Mutations in a minibinder against a Bacteroidales DUF2958 protein

The target is a DUF2958 domain-containing protein from Bacteroidales.

Target sequence: MELLTEEIISKFENHPIGSQAGKGLEAEVLVKYFNPCGAGTWLITEAEREGDDWRLFGFCHIFEWEWGYLMLSDLEAIQLPFGLTIERDLYTTKRYVRDFISTDK

Starting binder sequence: PSPPEILEAVVAEIMKKVRKVMPEDEAEHFQNQMRAIGRRIIKKVKQGNSEEEILAGLKEVAEEFDDPKLHWALLREFSKELIRRLLQ

Folding the sequences together gives this model.
């Protein structure tokens, strides 16, 4: 699955690193990436071009939720069993970080 | 129905069982995982892979989860039903 689309690039261009500073859990999630066969959720809130790559900032869960940086290429490089790779969440209607970590329905 | 429509129907059926054995947040996450795995199954069926070959690969996927026995049971049932409908 492609992790980057024209729509996502547009969101990244409009939300550079620092653009949602101070919002915390009220930050808007631009894209959710996830591991289809294990731990790993990345709620991206800010991004900035870095050469031919993107430096991403978001609220991420491997073992615990934490804010952090990663490169888009790091996610693209992950190879999983069955020919799986990191996926975009195509079905969510949630918008803010708090919505993704809440059990509220 | 198209393969994506078949996939969503099978996901919905399996989710009835998933919600009985997982907390809601884990179930929602697993639902998305089944969607991703299901798209891969559709490609493998189109490429002529057998059910046996697909199930062998899915057993390896199940080992990546916290509860491999539970996830294998769910993925196996999901995969068999999806393949059955794709071949009709």
């Amino acid at each position: 699955m492609e992790l980057l689309t024209e729509e996502i690039i547009s969101k990244f261009e409009n939300h550079p690193i620092g653009s949602q500073a101070g919002k915390g859990l009220e930050a808007e999630v631009l894209v959710k990436y996830f591991n289809p066969c294990g731990a790993g959720t990345w709620l991206i809130t800010e991004a900035e071009r870095e050469g031919d790559d993107w430096r991403l900032f978001g609220f991420c869960h491997i073992f615990e939720w934490e804010w952090g940086y990663l490169m888009l290429s790091d996610l693209e490089a992950i190879q999983l069993p069955f020919g799986l790779t990191i996926e975009r969440d195509l079905y969510t209607t949630k918008r803010y970080v708090r919505d993704f970590i809440s059990t509220d329905k | 129905p198209s393969p994506p429509e078949i996939l969503e129907a099978v996901v919905a059926e399996i989710m009835k069982k998933v919600r009985k054995v997982m907390p809601e947040d884990e179930a929602e996450h697993f639902q998305n995982q089944m969607r991703a795995i299901g798209r891969r199954i559709i490609k493998k069926v189109k490429q002529g892979n057998s059910e046996e070959e697909i199930l062998a690969g899915l057993k390896e996927v199940a080992e990546e989860f916290d509860d491999p026995k539970l996830h294998w049971a769910l993925l196996r049932e999901f995969s068999k039903e999806l393949i059955r409908r794709l071949l009709q």

All structures and binding effects here are computed rather than measured, so they may be mistaken.

The first design carries H29Q/N32L in binder helix 2. Predicted affinity is much higher than at the start, and it becomes the current lead. Binder His29 rests against target Phe34, whereas Gln29 hydrogen-bonds to target Lys32. At binder position 32, leucine gives up asparagine's hydrogen bond to target Asp89 and lies against the target's Phe34, Asp89 and Tyr91. A nonpolar side chain plausibly suits those aromatic rings, but either mutation could supply the gain.

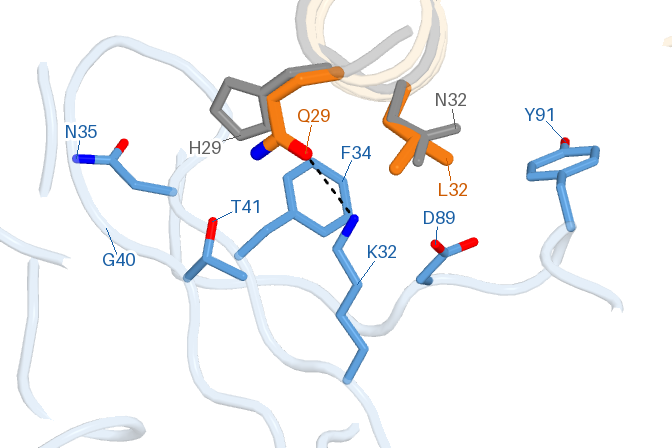
H29Q/N32L near target Lys32, Phe34, Asp89 and Tyr91, with old side chains gray, new ones orange and target residues blue. These views use one predicted model apiece and draw its polar contacts as dashes; the text follows the consensus of the predictions, so the two can differ.

R35Y/F65L, made on that lead, greatly reduces predicted binding. In helix 2, binder Tyr35 meets target Tyr91 just as arginine does. In a binder loop, however, Phe65 covers target Cys37 and Gly38, while Leu65 finds no lasting partner. Binder Gln29 also loses its hydrogen bond. The loop change is a reasonable suspect, although the two mutations are not separated here.

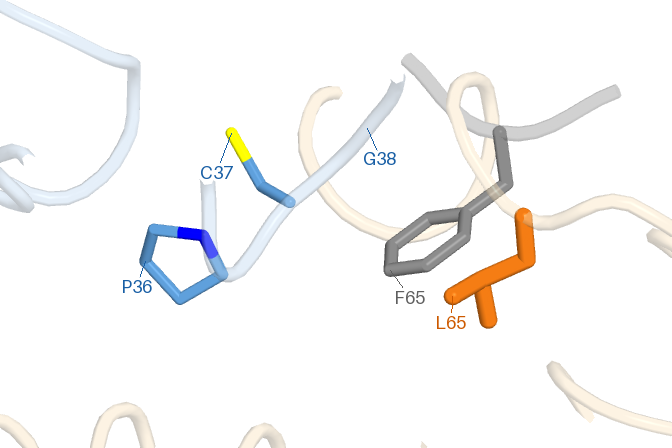
F65L beside target Pro36, Cys37 and Gly38.

The next design, R40Y/G57L, is strongly disfavored by the calculation. Binder Tyr40 in helix 2 stays against target Phe82, Gly83 and Leu84 but lacks arginine's hydrogen bond to the Phe82 backbone. In helix 3, binder Leu57 presses on Phe82, which glycine only grazes. Added contact need not help, and the new bulk may crowd this target loop.

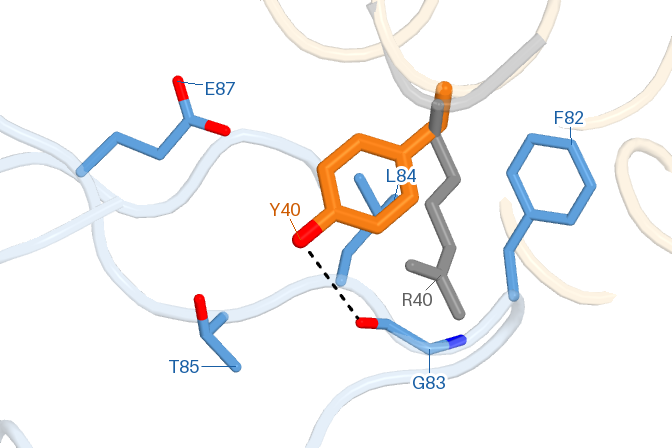
R40Y with target Phe82, Gly83 and Leu84.

For F65T alone, the predicted effect is large and negative. The small, polar threonine fails to keep the binder loop's contact with target Cys37 and Gly38. Helix 2 suffers too: binder Gln29, Leu32 and Gln33 lose contact with target Lys32, Tyr91 and Phe34, respectively. This isolates position 65 as important and suggests that its ring helps seat the whole binder.

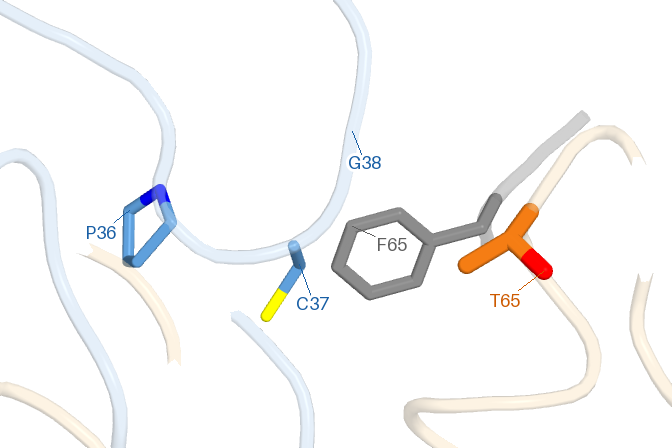
F65T next to target Pro36, Cys37 and Gly38.

With A36R/V61G, the design is far less likely to bind, by the model. In the current lead, Ala36 of helix 2 touches target Glu87, and Val61 of helix 3 nestles among target Cys37, Pro81, Phe82 and Leu84. The variant cannot be placed reliably on the target, so its contacts are unknown. Arginine may be too large for its site, while glycine removes a nonpolar side chain and tends to destabilize helices.

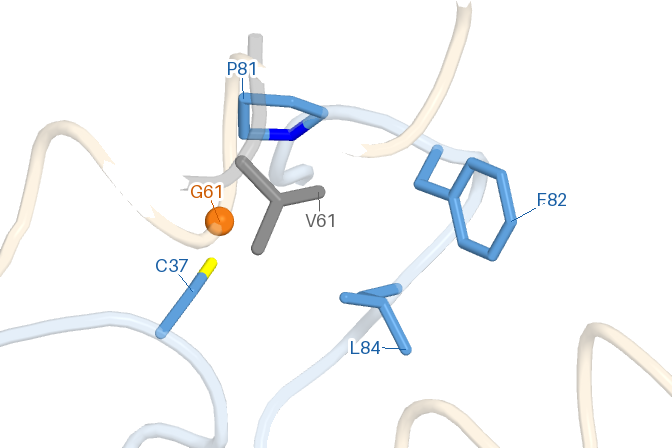
V61G, overlaid on the current lead's pose, with target Cys37, Pro81, Phe82 and Leu84.

E28K reverses a charge in helix 2, and predicted affinity is much lower. Binder Glu28 forms a salt bridge with target Lys94, whereas Lys28 merely brushes target Lys105. The likely cost is the lost attraction, perhaps compounded by placing a positive charge near the target's lysines.

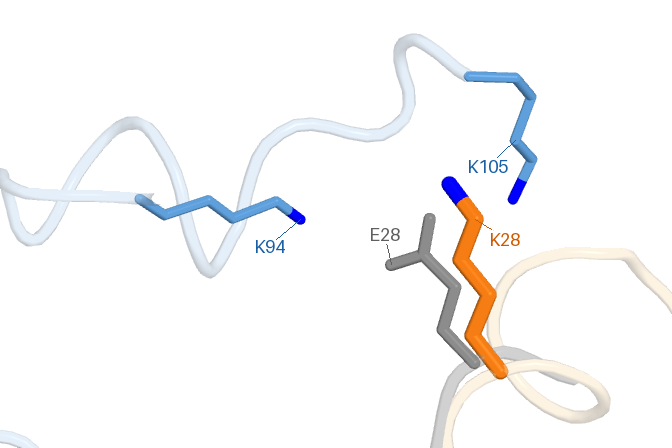
E28K with target Lys94 and Lys105.

The calculation also heavily disfavors Q29N/Q33L in helix 2. Binder Asn29, one methylene shorter than glutamine, no longer bonds to target Lys32. Binder Gln33 lies on target Phe34 and Pro36 and hydrogen-bonds to the backbone of Asn35 and Gly38. Leucine, whose side chain cannot form such bonds, keeps only the Pro36 contact. Both reach and polarity may matter here.

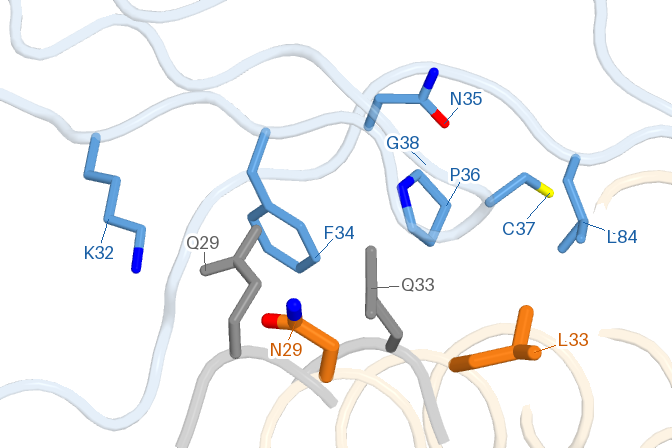
Q29N/Q33L near target Lys32, Phe34, Asn35, Pro36 and Gly38.

L32N/A73D restores the starting residue at position 32 and adds an acid to helix 4. Predicted binding is sharply reduced. Binder Asn32 regains its hydrogen bond to target Asp89 but leaves target Tyr91, and binder Gln29 releases target Lys32. Binder position 73 has no persistent target contact in either form. This fits a preference for leucine at 32, though Asp73 could also disturb the binder's fold.

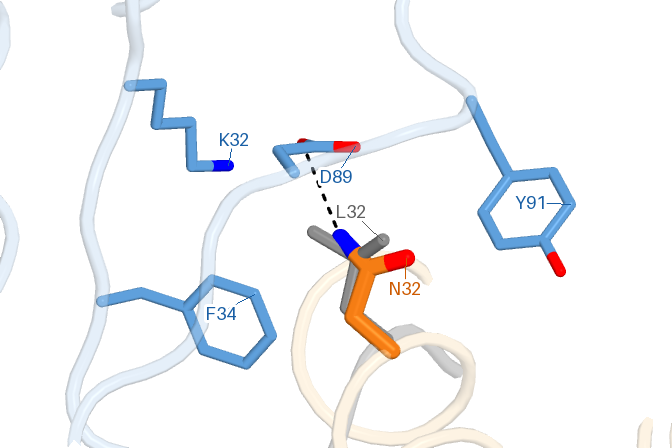
L32N among target Phe34, Asp89 and Tyr91.

Combining E24R/L32T in helix 2 has a strongly negative predicted effect. Binder Arg24 reaches target Lys105, where glutamate has no regular partner. Binder Thr32 keeps target Phe34 but loses Asp89 and Tyr91, suggesting that it is too short to span the patch that leucine covers.

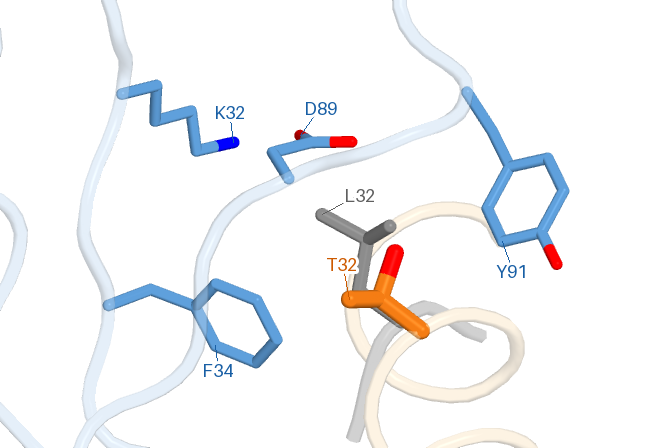
L32T with target Phe34, Asp89 and Tyr91.

I41L/L58Y, in helices 2 and 3 respectively, gives much lower predicted affinity. Both binder positions touch target Phe82 before and after, but binder Val61 loses its contact with that ring. One reading is that the larger tyrosine, or the reshaped residue 41, displaces Phe82 from its seat between the helices.

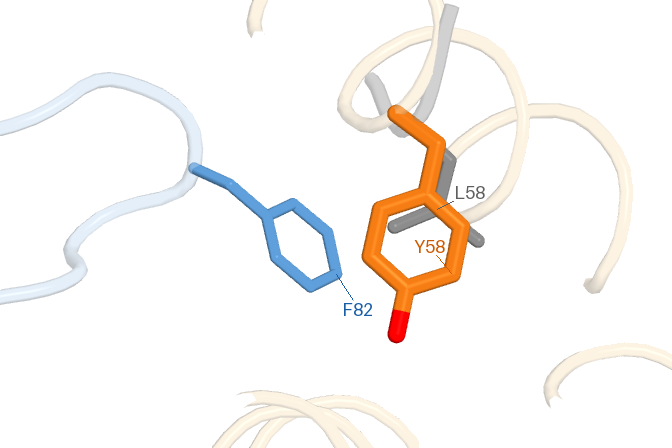
L58Y beside target Phe82.

By the model, D25T/F65H makes binding far less likely. In helix 2, binder Asp25 skims target Thr103, and threonine loses even that. Binder His65 retains only a glancing contact with target Cys37, and the helix 2 contacts lost with F65T disappear again. A smaller, more polar ring appears to be a poor substitute for phenylalanine.

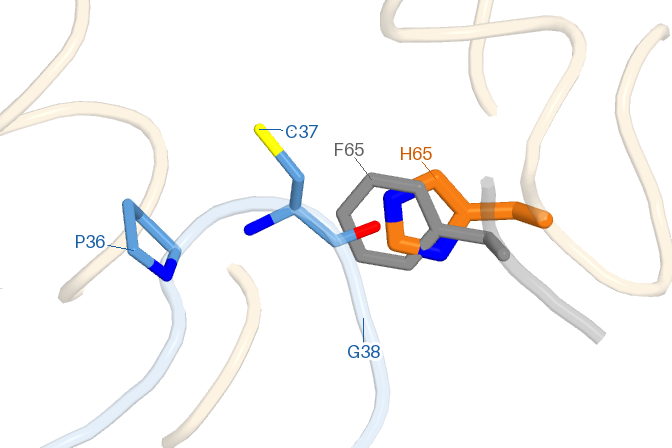
F65H near target Pro36, Cys37 and Gly38.

L58V shortens a side chain in helix 3. Predicted binding is improved, and this design becomes the current lead, keeping H29Q/N32L. Both leucine and valine contact target Phe82, so the contacts alone do not explain the gain. A smaller residue may leave the ring more room, which would also fit the result with tyrosine here.

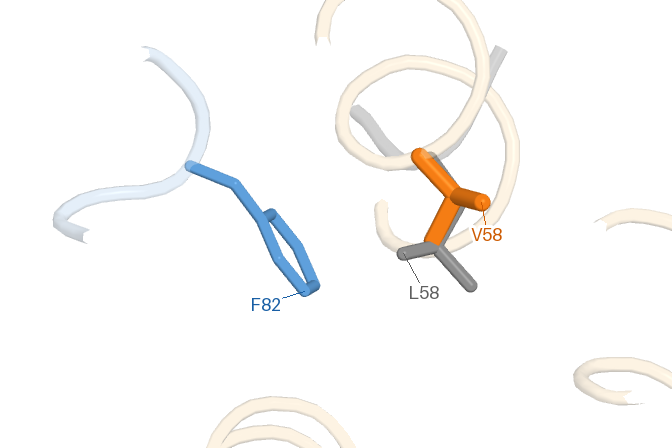
L58V beside target Phe82.

Adding D25L/K43E in helix 2 yields higher predicted affinity, and both mutations join the current lead. Where aspartate hardly reaches target Thr103, binder Leu25 lies along target Ile101, Ser102 and Thr103. Binder Glu24 now meets Thr103 as well, while binder Arg40 slips off target Gly83. Neither residue at binder position 43 engages the target steadily. The new packing is a plausible cause, but the charge reversal may contribute.

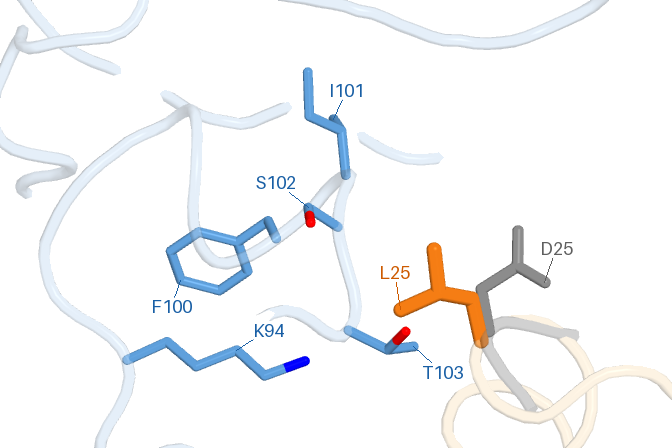
D25L with target Ile101, Ser102 and Thr103.

On this lead, L32F/E60K is strongly disfavored by the calculation. Binder Phe32 has the same target neighbors as leucine, and position 60 in helix 3 remains at the fringe of target Pro81. Binder Ala36 shifts from target Pro36 to Glu87. These small differences leave the loss unclear, though the larger ring might nudge helix 2.

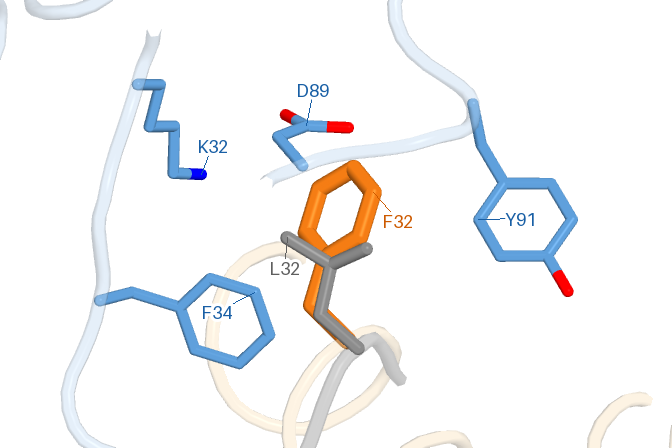
L32F among target Phe34, Asp89 and Tyr91.

E60W leaves predicted binding essentially unchanged and is not carried forward. The binder's tryptophan, like its glutamate, only grazes target Pro81, which suggests that this position contributes little to the interface.

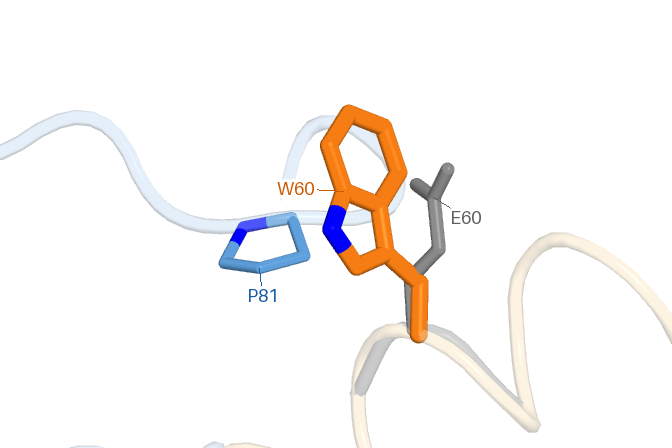
E60W near target Pro81.

The predicted effect of R40A is about neutral, so the current lead stands. Binder Ala40 still touches target Phe82 but loses the hydrogen bond to its backbone and the contact with target Leu84. That bond appears dispensable, which makes bulk the likelier explanation for the earlier R40Y/G57L result.

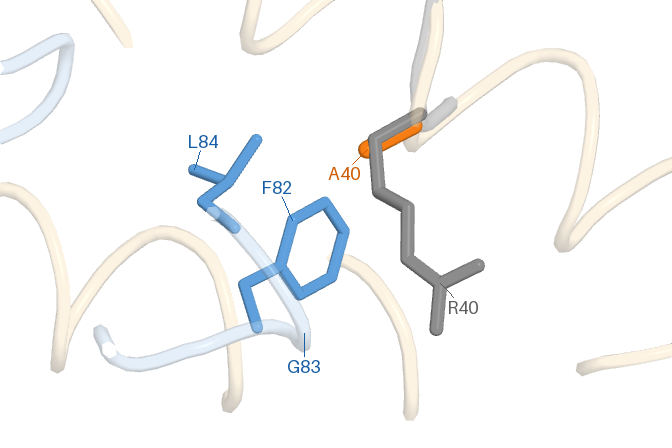
R40A with target Phe82, Gly83 and Leu84.

The best design overall carries D25L/H29Q/N32L/K43E/L58V. Its predicted affinity is much higher than that of the starting binder, and its interface is modelled with confidence.

Final binder sequence: PSPPEILEAVVAEIMKKVRKVMPELEAEQFQLQMRAIGRRIIEKVKQGNSEEEILAGVKEVAEEFDDPKLHWALLREFSKELIRRLLQ

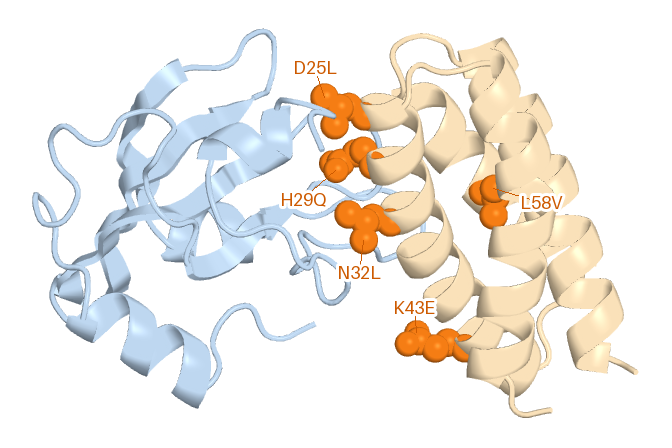
The final complex, with the target pale blue, the binder pale orange and side chains that differ from the start as orange spheres.

The predictions favor a binder whose helix 2 mixes nonpolar packing with well-placed polar groups. Leucines at 25 and 32 cover the target's Ile101 to Thr103 stretch and its Phe34 and Tyr91 patch, respectively. Glutamate at 28 pairs with target Lys94. Glutamine at 29 bonds to target Lys32 and Thr41, and glutamine at 33 to the target's loop backbone. Apart from Glu28, these preferences rest on paired mutations.

Elsewhere, the predictions favor compact valines at binder positions 58 and 61 around target Phe82, and phenylalanine at 65 against target Cys37 and Gly38. Binder position 40 tolerates alanine, and 60 tolerates tryptophan. The calculations argue against a positive charge at 28, short polar residues or phenylalanine at 32, smaller or more polar residues at 65, and extra bulk around target Phe82.